# Substitutions at the interface between a nanobody and an A/B barrel protein

The target was a stress-response A/B barrel domain-containing protein from Microbacteriaceae.

Target sequence: MAVRHIVSWKMNGETAEVRAHQATEIAEALRALPATVPGILALDVHLNELNAEANWDLVLVSDHADQAALDVYATHPDHLEVVALVKERSAGRAGVDFEV

Starting nanobody, numbered sequentially along the chain: QVQLQESGGGLVQAGGSLRLSCAASGTSVSINAVGWYRQAPGKEREFVATIYRNGGTDYADSVKGRFTISRDNAKNTVYLQMNSLKPEDTAVYYCAVITLEGGFLGEPDIYWGQGTQVTVSS

The two are predicted to dock like this:
Amino acid sequence: MAVRHIVSWKMNGETAEVRAHQATEIAEALRALPATVPGILALDVHLNELNAEANWDLVLVSDHADQAALDVYATHPDHLEVVALVKERSAGRAGVDFEV
Amino acid sequence: QVQLQESGGGLVQAGGSLRLSCAASGTSVSINAVGWYRQAPGKEREFVATIYRNGGTDYADSVKGRFTISRDNAKNTVYLQMNSLKPEDTAVYYCAVITLEGGFLGEPDIYWGQGTQVTVSS
Repeated sequence: MAVRHIVSWKMNGETAEVRAHQATEIAEALRALPATVPGILALDVHLNELNAEANWDLVLVSDHADQAALDVYATHPDHLEVVALVKERSAGRAGVDFEV
Repeated sequence: QVQLQESGGGLVQAGGSLRLSCAASGTSVSINAVGWYRQAPGKEREFVATIYRNGGTDYADSVKGRFTISRDNAKNTVYLQMNSLKPEDTAVYYCAVITLEGGFLGEPDIYWGQGTQVTVSS
């Protein structure tokens, strides 16, 4: 059973312009991961485009072969560099993982 | 709270072997990913090896076939067996625990040991 990993983030920038830039930086870093991180079946990142006052700033949707593949992704050195970028820029995270 | 103590470093001639140990407290090596990284003078810290919760392993290309990471859950300890050592392996070796639960804002956290020096002479 594949695992779908969904994470949404809220950026910590003081203006909408800064938050959009932060989200773009993280999205670019996430989109680069399939080239170097093994076991990612699919990875899509979407920036929030509507209802900015109510909504968070970006979402990751990724598919992995199983929980072990998700563990490899979560702890891969390249992913951990993205985590460092996120920790500097994030005001919130919400994650949901489920089998597909 | 998480504490990592490395041991087993030292001076060894090229072609020799060393076994590094990383004893963990404050967390379990069985529920986390545990890895070894190294940093040579003037270089950035680089990945060496990881052992995952399920016992799977990954290695940097430069050490494949020479280094073996292993885990003893009863002793809460991770090992790095380093064989066929080369002068290029000279570095400070760091144990790292990467938590998969309860990190800052739900992201993984990394806990580092203080490092153990490995010096390979020709």

All structures were predicted, and every judgement of binding was drawn from them without measurement.

## CDR3 and the neighbouring loops

Round 1 changed glycine 106 to aspartate in CDR3, and the nanobody was predicted to bind far more tightly. Glycine had offered only a backbone hydrogen bond to target Arg93, whereas aspartate paired with its positive charge and packed against target Val7, plausibly explaining the gain. The pose also shifted: binder Leu105 moved from target Ser90 to Leu70, and contacts with target Trp9 and Lys87 were lost. This became the working design.

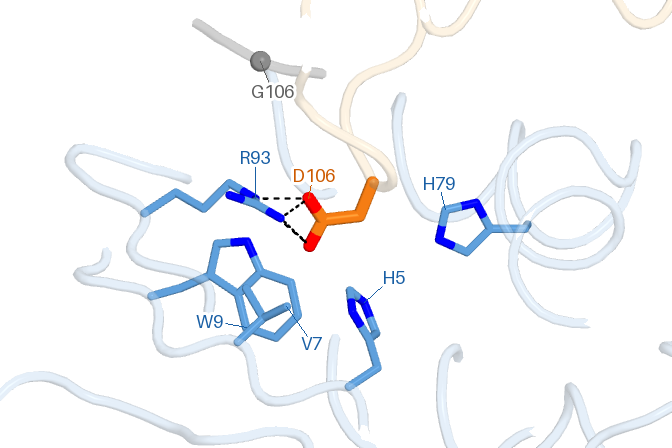
Glycine 106 (gray) to aspartate (orange), with target residues including Val7 and Arg93 in blue and the old binder laid onto the new pose. Throughout, dashed lines are the polar contacts of just the one model drawn; only those that persist from model to model count as bonds in the text.

Round 2 combined serine 28 to threonine in CDR1 with glutamate 101 to aspartate in CDR3, and the variant underperformed greatly in silico. Neither position touched the target steadily, before or after. Binder Leu105 left target Leu70 while Glu107 and Pro108 gained polar contacts, changes that did not clearly explain the loss.

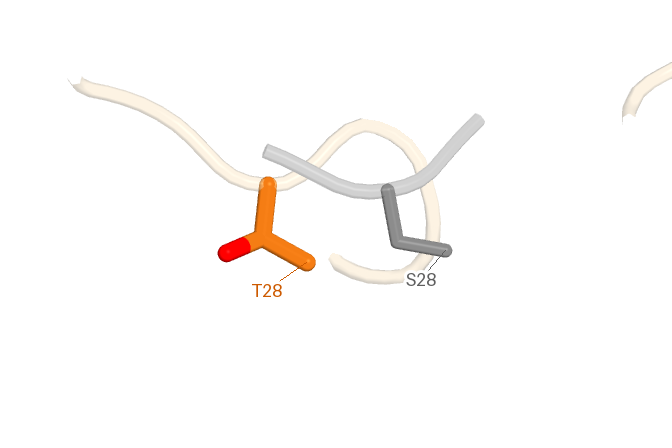
Serine 28 to threonine, with no target residue near enough to draw.

In round 3, serine 28 to threonine was paired with proline 108 to valine, and the modelled interface improved. Thr28 again stayed clear of the target. Position 108 exchanged packing on target Val83 for Ala74, perhaps because removing proline let CDR3 settle differently, although neither substitution was tested alone. Both entered the working design.

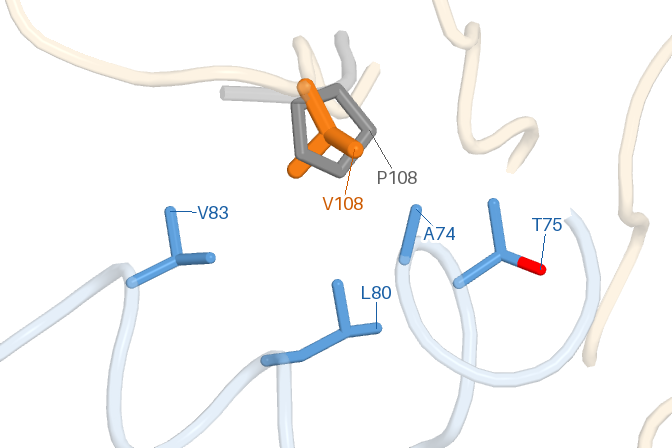
Proline 108 to valine, with target Ala74, Thr75, Leu80 and Val83.

Round 4 changed asparagine 54 to glutamate in CDR2 and aspartate 106 to tryptophan, which was expected to reduce affinity sharply. Position 54 went from grazing target Ala68 and Val72 to packing on Ala68. Asp106 only brushed target Val83 and Arg93 in the working design's model, and tryptophan merely brushed Arg93. Losing the charge or adding bulk may have mattered.

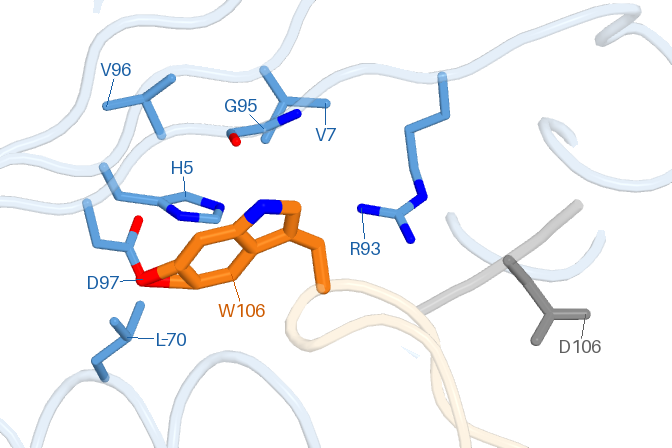
Aspartate 106 to tryptophan near target Val7, Leu70 and Arg93, with the old binder laid onto the new pose.

Isoleucine 98 to leucine, at the base of CDR3, proved inferior by the score in round 5. Both isomers packed against target Thr75 and Leu80, so the contacts gave no explanation, though isoleucine's branching may have fitted better.

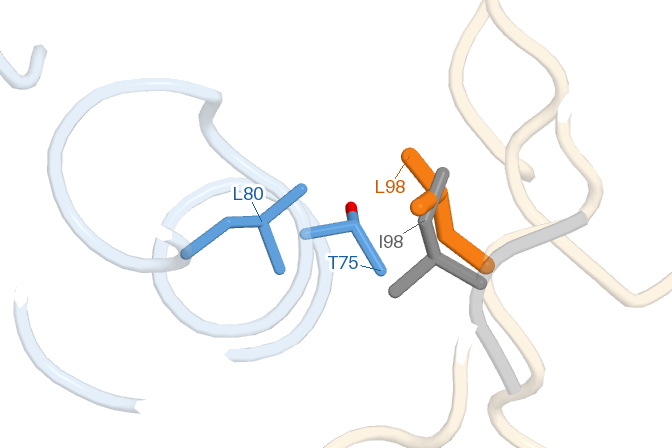
Isoleucine 98 to leucine, with target Thr75 and Leu80.

## CDR2 and the target's helical face

With tyrosine 52 to threonine and leucine 100 to tyrosine in round 6, the modelled interface deteriorated severely. Binder Tyr52 had lain against target Val72 and His76, and Leu100 against target Asp71 and Thr75. The variant could not be placed reliably, possibly because one side chain shrank and the other grew against the same helix.

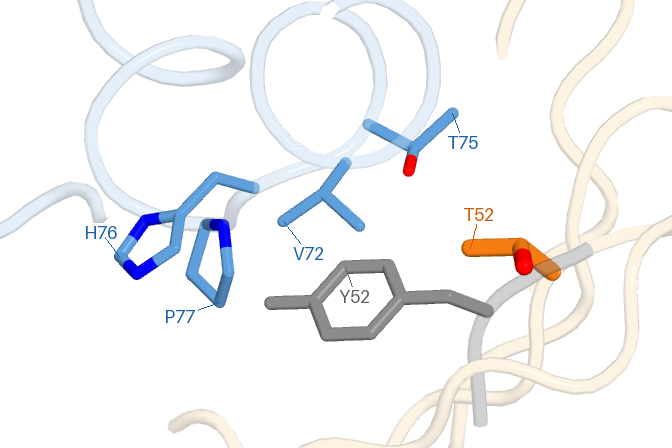
Tyrosine 52 to threonine, with target Val72, Thr75, His76 and Pro77.

Round 7 changed threonine 50 to alanine in CDR2, and the nanobody was predicted to bind more weakly. Threonine had just reached target Pro77, while the shorter alanine made no lasting contact, suggesting that even this marginal filling was useful.

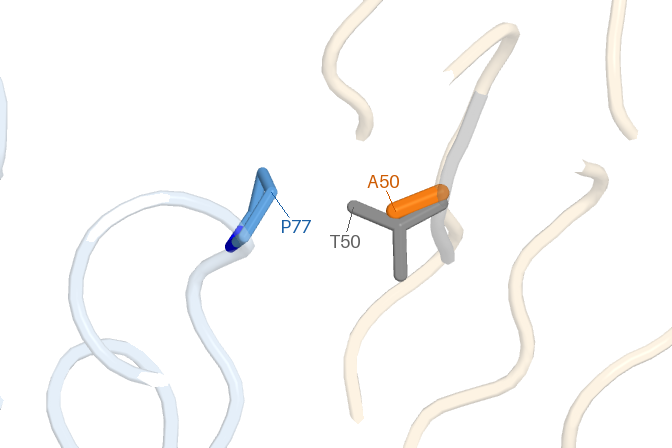
Threonine 50 to alanine, with target Pro77.

Round 8 brought arginine 53 to glutamine and leucine 100 to isoleucine, a pair far inferior by the score. The salt bridge from binder Arg53 to target Asp71 gave way to a faint contact from neutral glutamine. Ile100 retained the packing on target Asp71 and Thr75, and binder Val108 gained target Leu80. The lost charge pair was the likelier cause, but it was not isolated.

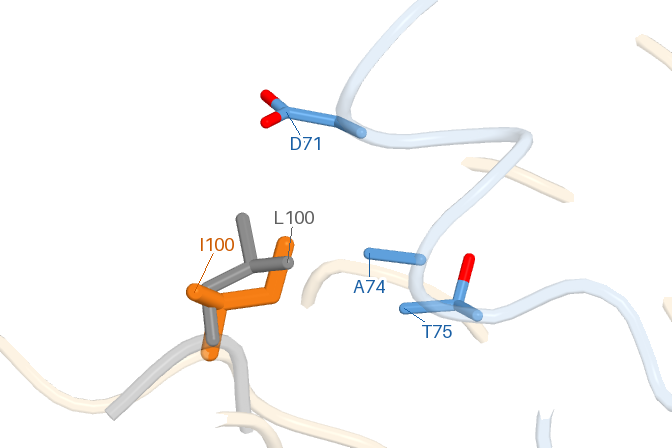
Leucine 100 to isoleucine, with target Asp71, Ala74 and Thr75.

In round 9, tyrosine 52 to aspartate with arginine 53 to asparagine was expected to reduce affinity greatly. No dependable pose emerged. The substitutions removed both the ring on target Val72 and His76 and the positive partner of target Asp71, while adding a potentially repulsive negative charge nearby.

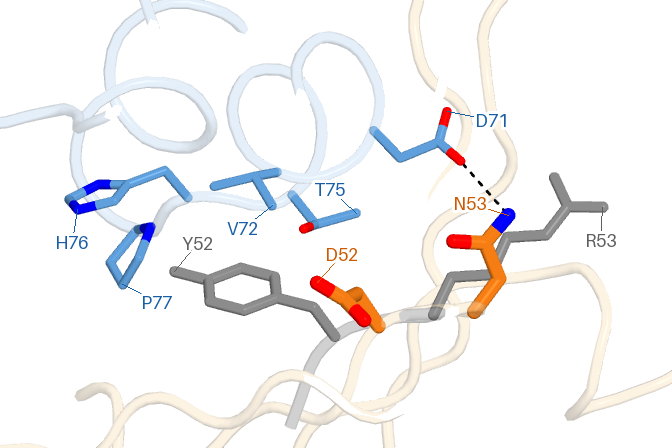
Tyrosine 52 to aspartate and arginine 53 to asparagine, with target Asp71, Val72 and His76.

Round 10 joined tyrosine 52 to aspartate with aspartate 106 to serine, and the variant underperformed badly in silico. Its position on the target was again uncertain. Keeping binder Arg53 did not compensate for losing the aromatic packing and the acidic group near target Arg93.

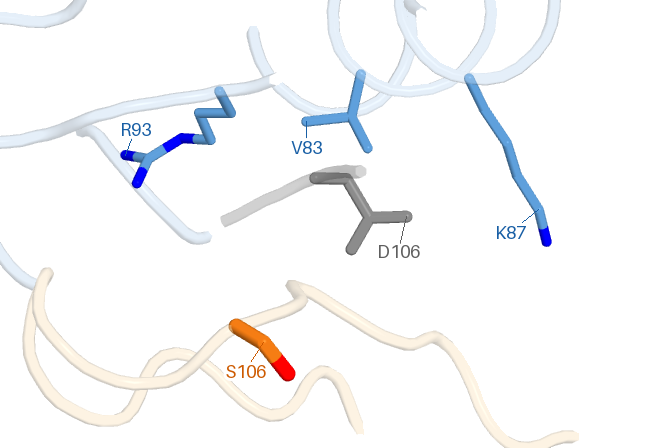
Aspartate 106 to serine near target Val83, Lys87 and Arg93, with the variant laid onto the earlier pose.

Asparagine 54 to tyrosine, made alone in round 11, was predicted to bind much more weakly. The ring packed on target Ala68, where asparagine had only skimmed Ala68 and Val72. The extra contact did not explain the loss, although a large side chain may have strained this part of CDR2.

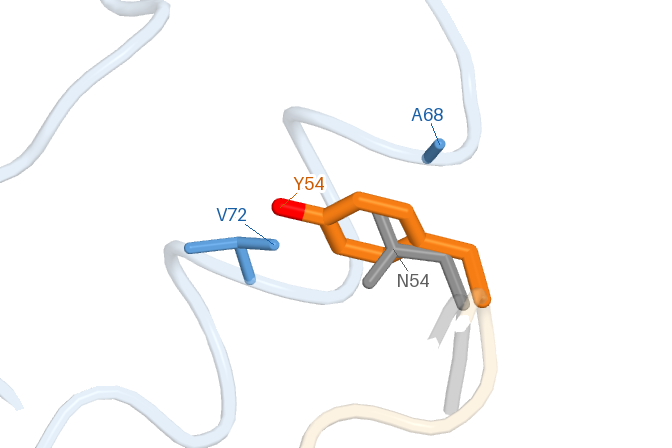
Asparagine 54 to tyrosine, with target Ala68 and Val72.

## The loops around target Thr75

Round 12 changed isoleucine 98 to glutamine and leucine 105 to histidine, and the modelled interface deteriorated markedly. Gln98 kept the packing on target Thr75 and Leu80 and added a hydrogen bond to the Thr75 backbone. Whereas Leu105 had grazed target Arg93, histidine hydrogen-bonded to target Gln67 and Asp71 and packed on Leu70, Asp71 and Ala74. Binder Arg53, however, lost its salt bridge. The new bonds may not have repaid that loss and the cost of burying polar groups.

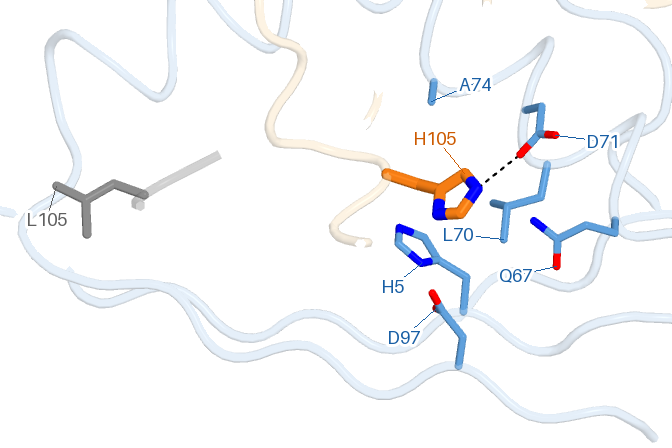
Leucine 105 to histidine near target Gln67, Leu70, Asp71 and Ala74, with the old binder laid onto the new pose.

In round 13, tyrosine 52 to lysine with isoleucine 98 to phenylalanine was greatly inferior by the score. The prediction yielded no trustworthy pose. A flexible, charged chain may have been a poor replacement for the ring on target Val72 and His76, and phenylalanine may have crowded target Thr75 and Leu80.

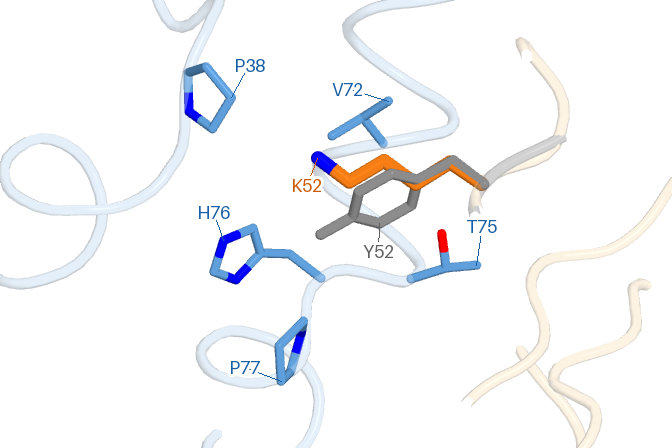
Tyrosine 52 to lysine near target Val72, Thr75 and His76, with the variant laid onto the earlier pose.

Round 14 combined asparagine 54 to tyrosine with leucine 105 to asparagine, and was expected to reduce affinity substantially. Tyr54 packed on target Ala68 and Asp71, while Asn105 met target Gly92 and hydrogen-bonded to the Arg93 backbone. Since Tyr54 alone had produced a large predicted loss, the effect of Asn105 remained unclear.

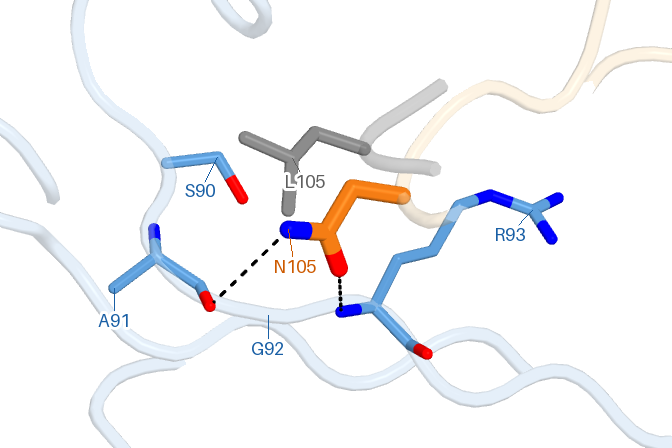
Leucine 105 to asparagine, with target Ser90, Ala91, Gly92 and Arg93.

Tyrosine 52 to proline and asparagine 54 to serine, in round 15, underperformed by a wide margin in silico. No reliable placement was found. Proline removed the ring from target Val72 and His76 and may have distorted CDR2, obscuring any effect of serine near target Ala68.

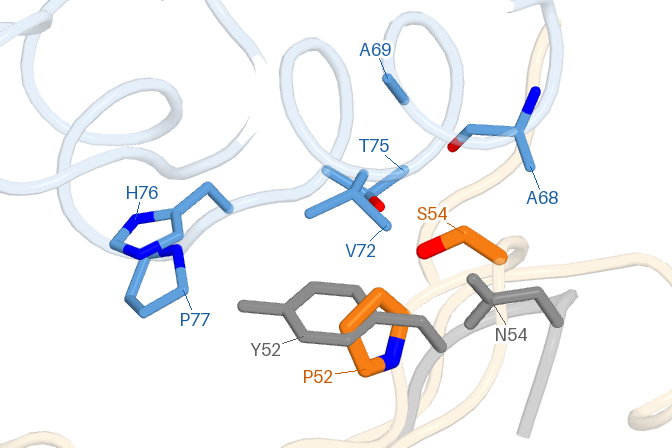
Tyrosine 52 to proline and asparagine 54 to serine near target Ala68, Val72 and His76, with the variant laid onto the earlier pose.

Round 16 changed alanine 33 to glycine in CDR1 and threonine 50 to valine, and the variant outperformed the working design in silico. Position 33 loosened its packing on target Thr75, while Val50 lightly touched Thr75 as well as Pro77. Binder Tyr52 gained packing on target Thr75, and binder Asp109 formed a salt bridge with target Lys87. Removing a methyl group and placing a nonpolar side chain nearby may have let the helix seat better. Both substitutions were carried forward, their separate contributions unknown.

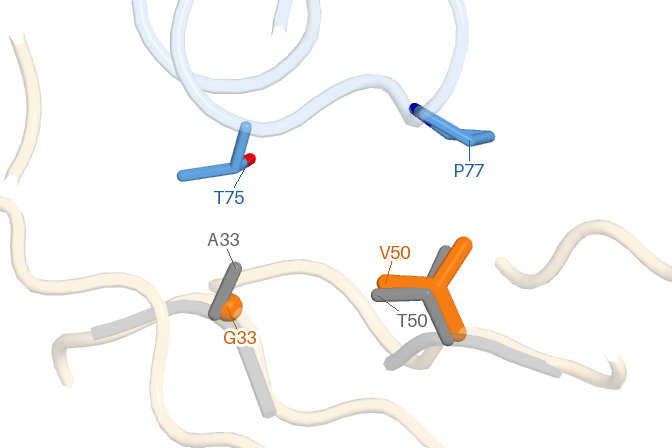
Alanine 33 to glycine and threonine 50 to valine, with target Thr75 and Pro77.

After tyrosine 52 to leucine in round 17, the nanobody was predicted to bind far more weakly. Leucine retained target Val72 and Thr75 but lost His76. Binder Leu100, Phe104 and Val108 also lost their packing on target Thr75, Arg93 and Ala74, respectively. Hydrophobicity alone thus seemed insufficient, and the tyrosine ring may have steadied the whole interface.

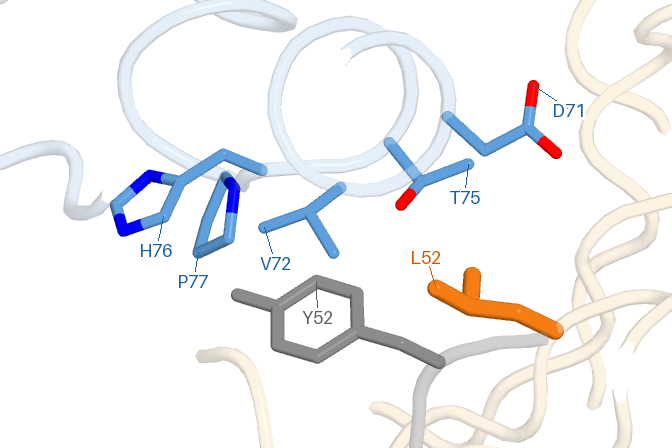
Tyrosine 52 to leucine, with target Val72, Thr75 and His76.

## The interface as a whole

The best design came from round 16 and was predicted to bind far more tightly than the starting nanobody, with a confidently modelled interface. It carried Thr28, Gly33, Val50, Asp106 and Val108.

Final sequence: QVQLQESGGGLVQAGGSLRLSCAASGTTVSINGVGWYRQAPGKEREFVAVIYRNGGTDYADSVKGRFTISRDNAKNTVYLQMNSLKPEDTAVYYCAVITLEGGFLDEVDIYWGQGTQVTVSS

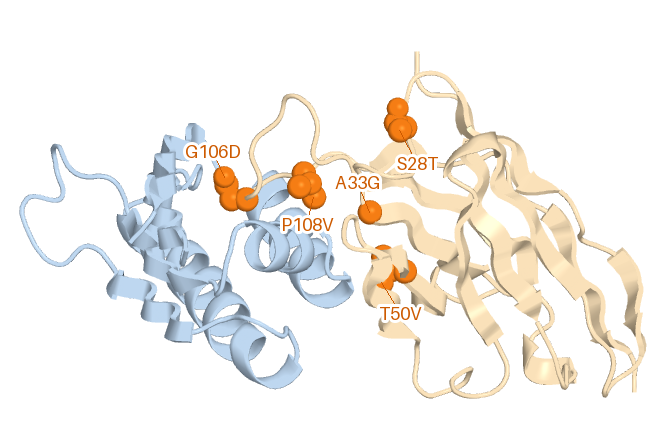
The final complex, with the target pale blue, the binder pale orange and side chains differing from the start as orange spheres.

The predictions favored close packing on the target's helical face from Leu70 to Leu80. Binder Tyr52 covered target Val72, Thr75 and His76, supported by nonpolar side chains: Phe47 on target Pro77, Ile98 on Thr75 and Leu80, Leu100 on Asp71 and Thr75, Leu105 on Leu70 and Ala74, Val108 on Ala74, and Ile110 on Leu80. Glycine at binder position 33 was favored together with valine at 50.

Complementary charges flanked this patch. Binder Arg53 paired with target Asp71, binder Asp109 with target Lys87, and binder Asp106 with target Arg93, against which binder Phe104 also packed. Of these pairings, only Asp106 was supported by a single substitution.

The predictions argued against replacing binder Tyr52 or Ile98, shortening position 50 to alanine, or putting a bulky ring at 54. Variants that removed the charges at 53 or 106, or made 105 polar, also fared poorly, though always alongside another substitution. Added contacts did not in themselves bring tighter predicted binding.